# Side-chain swaps in a minibinder against a tagatose-bisphosphate aldolase subunit

The target is the non-catalytic subunit of a class II D-tagatose-bisphosphate aldolase from Gammaproteobacteria, possibly just one domain of it.

Target sequence: PLCLKVGPALTFALREALFSLAAIEEELVPAKACSGLRQVLENVMLDRPEYWQSHYHGDGNARRLARGYSYSDRVRYYWPDSQIDDAFAHLVRNLADSPIPLPLISQYLPLQYVKVRSGELQPTPRELIINHIQDILAQYHTACEGQ

Starting binder: SDEKILEFLKKRFEKYKNNPIFWILYEAIKQLLKSSDTKSRAFFYLKAFIEFLGASYPDPPDEDDLLEIVFSQ

Predicted complex (target, then binder):
């Protein structure tokens, strides 16, 4: 049930925020300079499949989609990996030099767009990630309280 | 227990203090805890963080057993 374990909601929200920023990066940064976060994550999971292999089934394409996007989020076991850390740091550096354009925030992080536009939230990678996670956890708390 | 939770947290902070993803998650939770208006809300956010740490930032790697011990109390 939703309210017995809430850590999966946190890790799922983290994945959502990071994938959104990676998509934004791809629009703003030439491919050669991109962090490659999504591909680094995929490669790490392929190199060390023990956290997803017994859980995700189907053909190669089905398993690839599950590794990145499954509701049974197995990405959560890989966040401490040094290659993923390095790619994340690279992503943050690429997006930190100037404010992220509002149209991209509107496209990928629409709740945060509203707050950035109002001046409530700074459009930095760190602040966007933090706020997205906080929004999701607050929504989960509200849903659990209504039960 | 509170003592087990504090030791659990201390070990992860020491091990992962230079991990940027870890610190973003920590900062997100810290802000939520500071702004919580009830103990129930604060506990919810702390529980989420502890469950996240047990799964994503193990010490030792067998995080599922540790989470069961921490939350079975």
């Amino acid at each position: 049930p939703l309210c017995l374990k809430v850590g999966p909601a946190l890790t799922f929200a983290l994945r959502e925020a990071l994938f959104s920023l990676a998509a934004i990066e791809e629009e703003l940064v030439p491919a050669k300079a991109c962090s490659g976060l999504r591909q680094v994550l995929e490669n790490v999971m392929l190199d060390r499949p023990e956290y997803w292999q017994s859980h995700y089934h189907g053909d190669g394409n089905a398993r690839r989609l599950a590794r990145g996007y499954s509701y049974s989020d197995r990405v959560r076991y890989y966040w401490p990996d040094s290659q993923i850390d390095d790619a994340f740091a690279h992503l943050v550096r690429n997006l930190a030099d100037s404010p992220i354009p509002l149209p991209l925030i509107s496209q990928y992080l629409p709740l945060q767009y509203v707050k950035v536009r109002s001046g409530e939230l700074q459009p930095t990678p760190r602040e966007l990630i933090i706020n997205h996670i906080q929004d999701i956890l607050a929504q989960y708390h509200t849903a659990c309280e209504g039960q | 227990s509170d003592e087990k939770i504090l030791e659990f947290l201390k070990k992860r902070f020491e091990k992962y203090k230079n991990n940027p993803i870890f610190w973003i998650l920590y900062e997100a939770i810290k802000q939520l805890l500071k702004s919580s208006d009830t103990k129930s809300r604060a506990f919810f956010y702390l529980k989420a963080f502890i469950e996240f740490l047990g799964a994503s930032y193990p010490d030792p790697p067998d995080e599922d057993d540790l989470l069961e011990i921490v939350f079975s109390q």

Nothing here was measured, and every structure and outcome is a computed prediction.

## Trial 1: I29G

Ile29, in the binder's second helix, only grazed the target's Leu137. Introducing I29G gave a large decline in predicted binding, so the starting design remained the baseline.

Gly29 made no lasting target contact, but so small a loss hardly explains the result. Glycine probably destabilized the helix or left a gap in the binder's own core.

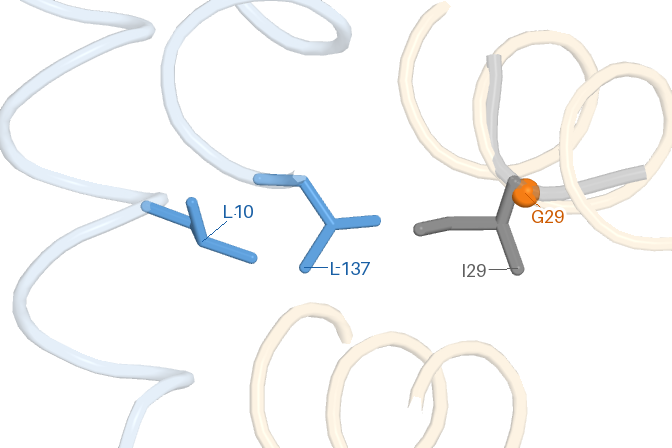
The I29G swap beside target Leu10 and Leu137, with the old side chain gray, the new one orange and target residues blue. Only one of the repeated predictions is pictured each time, with dashes for its possible hydrogen bonds; the text goes by what most predictions agree on, which may be fewer bonds.

## Trial 2: L25Q

Binder Leu25, also in helix 2, lay against the target's Leu10 and Leu14. Our calculations indicated that L25Q was roughly neutral toward complex formation, and it was not kept.

Gln25 retained Leu14 but lost Leu10, while binder Ala28 picked up target Ile133. Glutamine's methylene groups may have replaced enough of leucine's nonpolar surface.

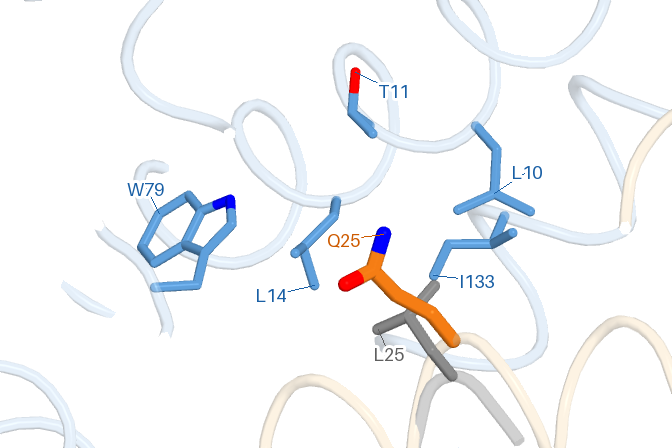
L25Q with target Leu10, Thr11, Leu14, Trp79 and Ile133.

## Trial 3: P20L

Pro20, at the start of binder helix 2, rested on the target's Asp85 and Phe88. Our model suggested that P20L enhanced recognition of the target, and this became the baseline.

Leu20 kept Phe88 and reached Ala89. The backbones of binder Leu20 and Ile21 now hydrogen-bonded to Asp85, while binder Asn19 gave up its bond to it. Proline lacks a backbone NH, so the swap plausibly helped both by supplying a donor for the carboxylate and by covering more nonpolar surface.

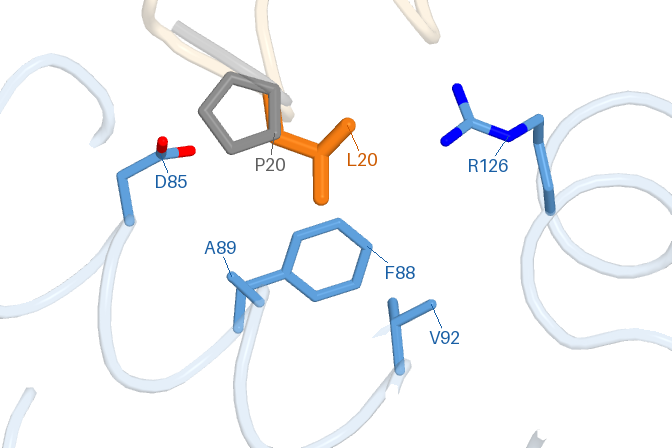
P20L with target Asp85, Phe88, Ala89, Val92 and Arg126.

## Trial 4: A48E

Ala48, in binder helix 3, touched the target's Val6. Introducing A48E brought a decline in predicted binding, and the swap was dropped.

Glu48 contacted Leu137 instead. Binder Phe44 lost target Val6 and Cys144, and binder Lys47 lost its hydrogen bond to the target's Leu4 backbone. A long, charged side chain likely fitted poorly in this nonpolar spot and disturbed its neighbors.

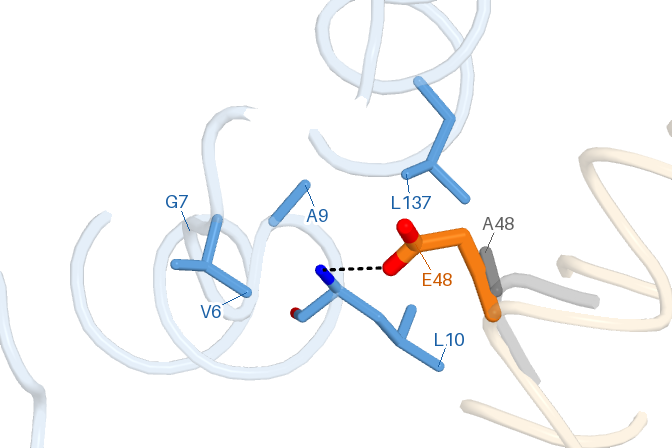
A48E with target Val6, Gly7, Ala9, Leu10 and Leu137.

## Trial 5: A48T

The same alanine, next to target Val6, was changed to threonine. The calculations put A48T about level with the baseline, which stayed as it was.

Thr48 held Val6 and added target Leu10 and Leu137, though binder Lys47 slipped off Val6. The site apparently had room for a small, uncharged side chain, but the extra contacts earned nothing.

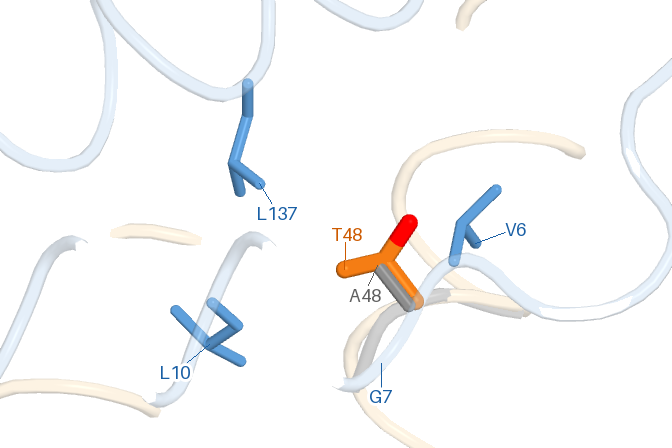
A48T with target Val6, Gly7, Leu10 and Leu137.

## Trial 6: F44V and E51R

In binder helix 3, Phe44 nestled among the target's Val6, Tyr140, His141 and Cys144. Glu51 lay along target Lys5 and hydrogen-bonded to the backbone of Val6 and Gly7. The model suggested that F44V with E51R severely hindered recognition, so neither was kept.

Val44 reached only Val6 and His141, Arg51 found no stable partner, and binder Lys47 lost its hold on target Leu4 and Val6. Valine cannot fill the space of an aromatic ring, and arginine cannot accept hydrogen bonds from backbone NH groups as glutamate does. Either could explain the drop.

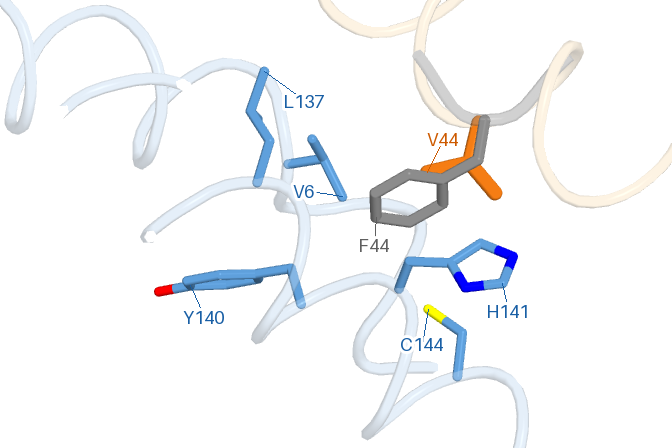
F44V with target Val6, Leu137, Tyr140, His141 and Cys144.

## Trial 7: Q31M and F49M

Binder Gln31 in helix 2 hydrogen-bonded to the target's Gln134, and Phe49 in helix 3 brushed target Leu10. Introducing Q31M and F49M gave a steep fall in predicted binding, and both were discarded.

Met31 touched Gln134 without a hydrogen bond, and the backbone bond from binder Ala28 to Gln134 also vanished. Met49 still only brushed Leu10. The cause may have been the lost polar pairing, poorer packing inside the binder without the phenyl ring, or both.

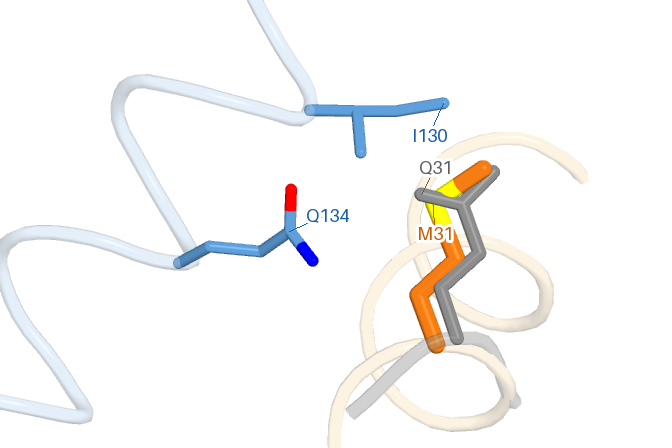
Q31M with target Ile130 and Gln134.

## Trial 8: I21T

Ile21, early in binder helix 2, sat against the target's Leu14, Trp79 and Phe88, with its backbone bonded to Asp85. Our calculations indicated that I21T made little difference to complex formation, so the baseline stood.

Thr21 kept Leu14 and Trp79 but lost Phe88 and the Asp85 bond, and binder Ile24 lost target Phe88 and Ile129. Binder Asn19 regained its hydrogen bond to Asp85, which may have partly compensated.

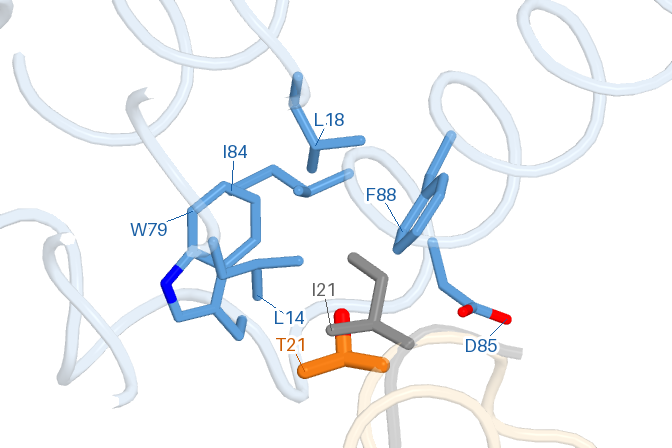
I21T with target Leu14, Leu18, Trp79, Ile84, Asp85 and Phe88.

## Trial 9: F49D

Binder Phe49, which had only marginal contact with target Leu10, was now changed alone. The model suggested that F49D greatly hindered recognition, and it was rejected.

The binder shifted on the target. Asp49 touched Pro8 and Leu10 and hydrogen-bonded to the Ala9 backbone, but binder Gln31, Arg41 and Phe44 lost target Gln134, His141 and Val6, respectively. Phe49 probably supported the binder's fold, a job ill suited to a short, charged residue.

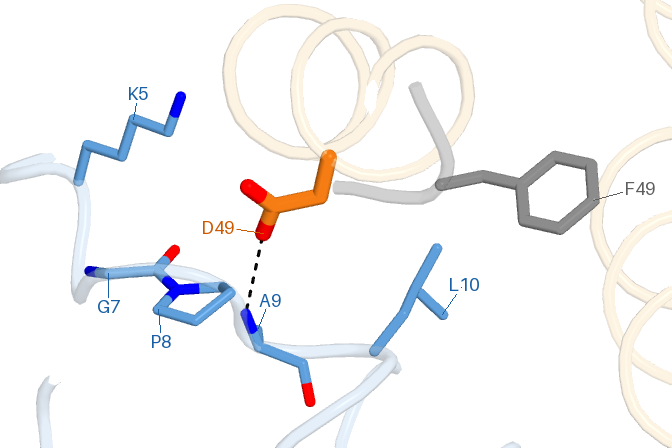
F49D with target Lys5, Gly7, Pro8, Ala9 and Leu10, the old binder laid onto the new pose.

## Trial 10: S40D and A55E

In binder helix 3, Ser40 had no consistent target contact, and Ala55 just skimmed the target's Arg76 and Tyr77. Introducing S40D and A55E improved predicted binding, and both joined P20L in the baseline.

Asp40 hydrogen-bonded to target His141, despite sitting near the like-charged Glu145, and Glu55 formed a salt bridge with Arg76. Two underused positions had gained polar partners without costing other contacts, which likely explains the gain. Their separate contributions are unknown.

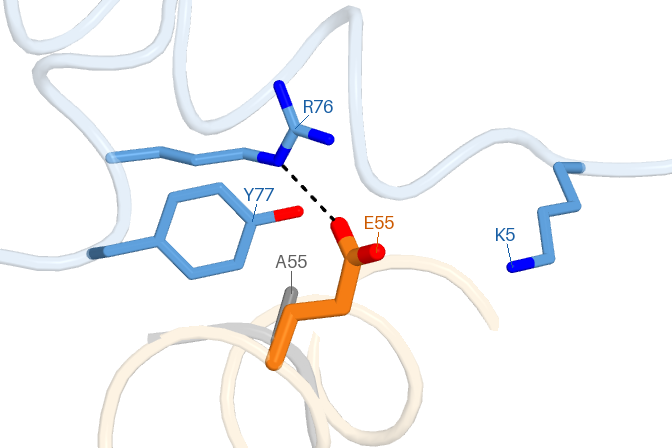
A55E with target Lys5, Arg76 and Tyr77.

## Trial 11: A28G and K47Y

Binder Ala28 touched the target's Ile130 and made a backbone hydrogen bond to Gln134. Lys47 bonded to the target's Leu4 backbone and leaned on Val6. Our calculations indicated that A28G with K47Y strongly disfavored complex formation, so the baseline was unchanged.

Gly28 kept its bond but lost Ile130, and Tyr47 merely rested against Leu4. Glycine may have loosened helix 2, while tyrosine failed to reproduce lysine's backbone bond. The trial could not separate these effects.

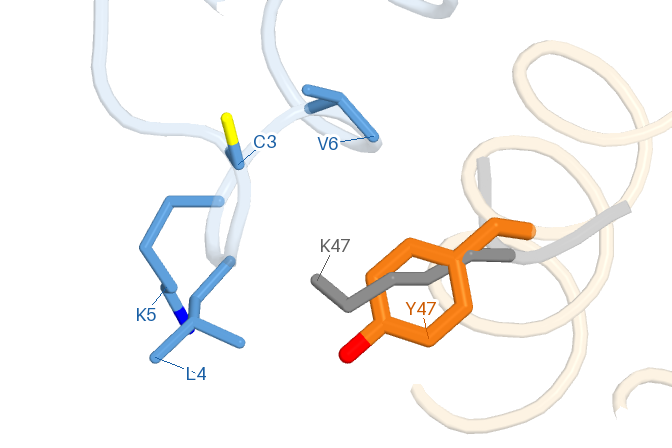
K47Y with target Cys3, Leu4, Lys5 and Val6.

## Trial 12: L32T and E55Q

Leu32, late in binder helix 2, covered the target's Gln134 and Leu137, while Glu55 held the salt bridge to Arg76. The model suggested that L32T with E55Q hindered recognition, and neither was carried forward.

Thr32 hydrogen-bonded to Gln134 but left Leu137, and Gln55 met Arg76 through a neutral hydrogen bond. Binder Ile21 and Leu25 also lost target Leu14. The new hydrogen bonds were presumably a poor trade for nonpolar contact and charge pairing.

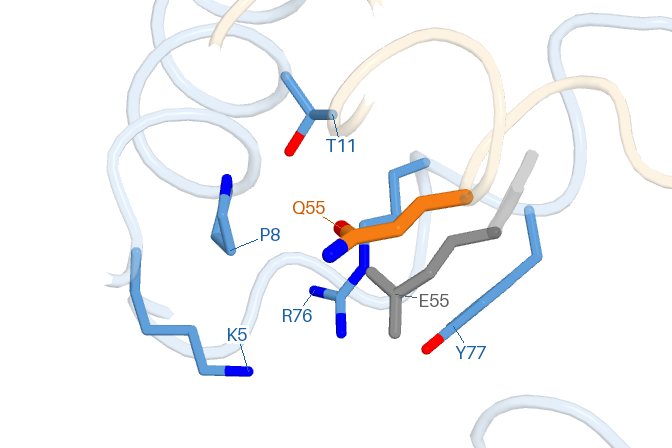
E55Q with target Lys5, Pro8, Thr11, Arg76 and Tyr77.

## Trial 13: A48T

Binder Ala48 still touched only target Val6, and threonine was tried again, now alongside Asp40 and Glu55. Introducing A48T produced no real shift in predicted binding, so alanine stayed.

Thr48 again reached target Val6, Leu10 and Leu137. Binder Phe52 gained target Leu14 and Trp79, but binder Ile21 lost Trp79 and Lys47 lost Val6. The gains and losses seemed to cancel.

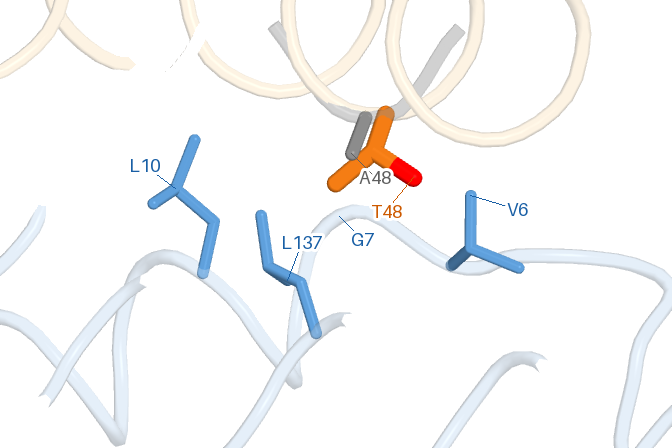
A48T with target Val6, Gly7, Leu10 and Leu137.

## Trial 14: F52Y

Phe52, in binder helix 3, lay over the target's Leu10 and Thr11. Our calculations indicated that F52Y disfavored complex formation, and phenylalanine was retained.

Tyr52 touched the same residues, but binder Tyr57 lost target Trp79 and binder Glu63 lost a salt bridge to target Lys5. The added hydroxyl showed no hydrogen bond to the target, so it may have been costly to bury or nudged nearby residues aside.

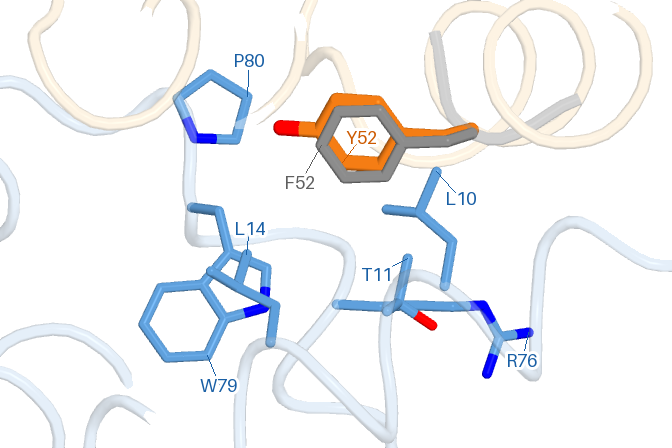
F52Y with target Leu10, Thr11, Leu14, Arg76, Trp79 and Pro80.

## Trial 15: L32N and S56D

Binder Leu32 contacted the target's Gln134 and Leu137, and Ser56, at the end of helix 3, hydrogen-bonded to the target's Arg76 backbone. The model suggested that L32N with S56D sharply hindered recognition, so both were dropped.

Asn32 hardly reached Gln134 and lost Leu137, while Asp56 made no persistent contact. Serine's hydroxyl can donate a hydrogen bond to a backbone carbonyl, which a carboxylate cannot. That mismatch and the lost leucine surface were both plausible causes.

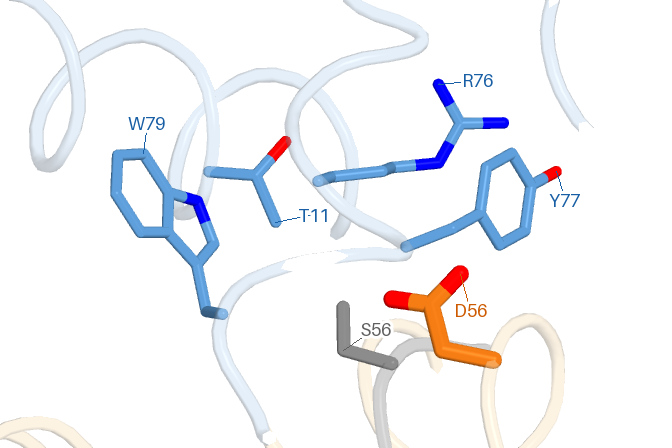
S56D with target Thr11, Arg76, Tyr77 and Trp79.

## Trial 16: I21L and L32I

Binder Ile21 touched the target's Leu14, Trp79, Asp85 and Phe88, and Leu32 lay against Gln134 and Leu137. Introducing I21L and L32I caused a large decline in predicted binding, leaving the baseline in place.

Leu21 kept most of its contacts, including the backbone bond to Asp85, but Ile32 lost Leu137. Binder Ile24 also lost target Ile129, and Ala28 lost its bond to Gln134. These swaps preserved size and hydrophobicity, so side-chain shape probably mattered at one or both positions.

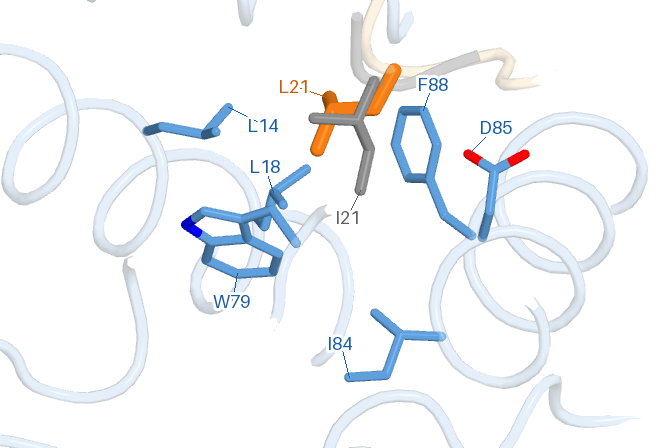
I21L with target Leu14, Leu18, Trp79, Ile84, Asp85 and Phe88.

## What this target wants from a binder

The best design came from trial 10 and carried P20L, S40D and A55E. It was predicted to bind far better than the start, with a confidently modeled interface.

Final binder: SDEKILEFLKKRFEKYKNNLIFWILYEAIKQLLKSSDTKDRAFFYLKAFIEFLGESYPDPPDEDDLLEIVFSQ

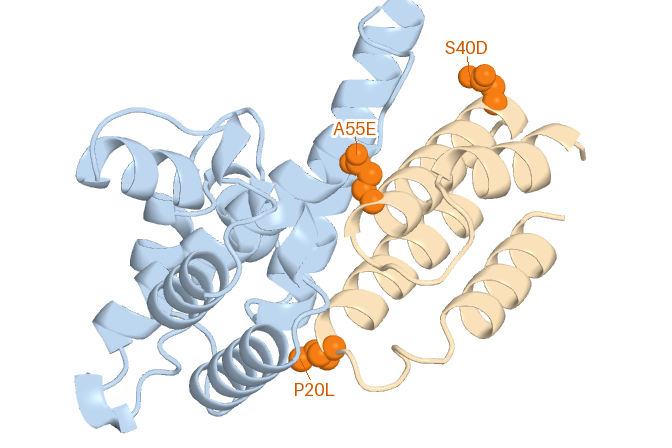
The final complex, with the target pale blue, the binder pale orange and side chains that differ from the start as orange spheres.

The predictions favored a nonpolar center on binder helices 2 and 3. Leu20 suited the target's Phe88 and Ala89 while freeing a backbone NH for Asp85, and phenylalanine beat tyrosine at binder position 52, over target Leu10 and Thr11. Binder Phe44 near target Tyr140 and Leu32 near target Leu137 also looked worth keeping, although both were changed only in paired swaps. Every replacement of Leu32 lost the Leu137 contact.

Around that center, the predictions favored matched polar groups, notably binder Asp40 and Glu55 together, facing target His141 and Arg76. Binder Gln31 paired with target Gln134, while Lys47, Glu51 and Ser56 bonded to target backbone. Removing those bonds accompanied large predicted losses, though always alongside another swap.

Thr21, Gln25 and Thr48 in the binder were tolerated without predicted benefit. The predictions argued against glycine in helix 2, acidic residues at binder positions 48 and 49, and treating residues such as Ile29 and Phe49 as expendable just because they hardly touch the target.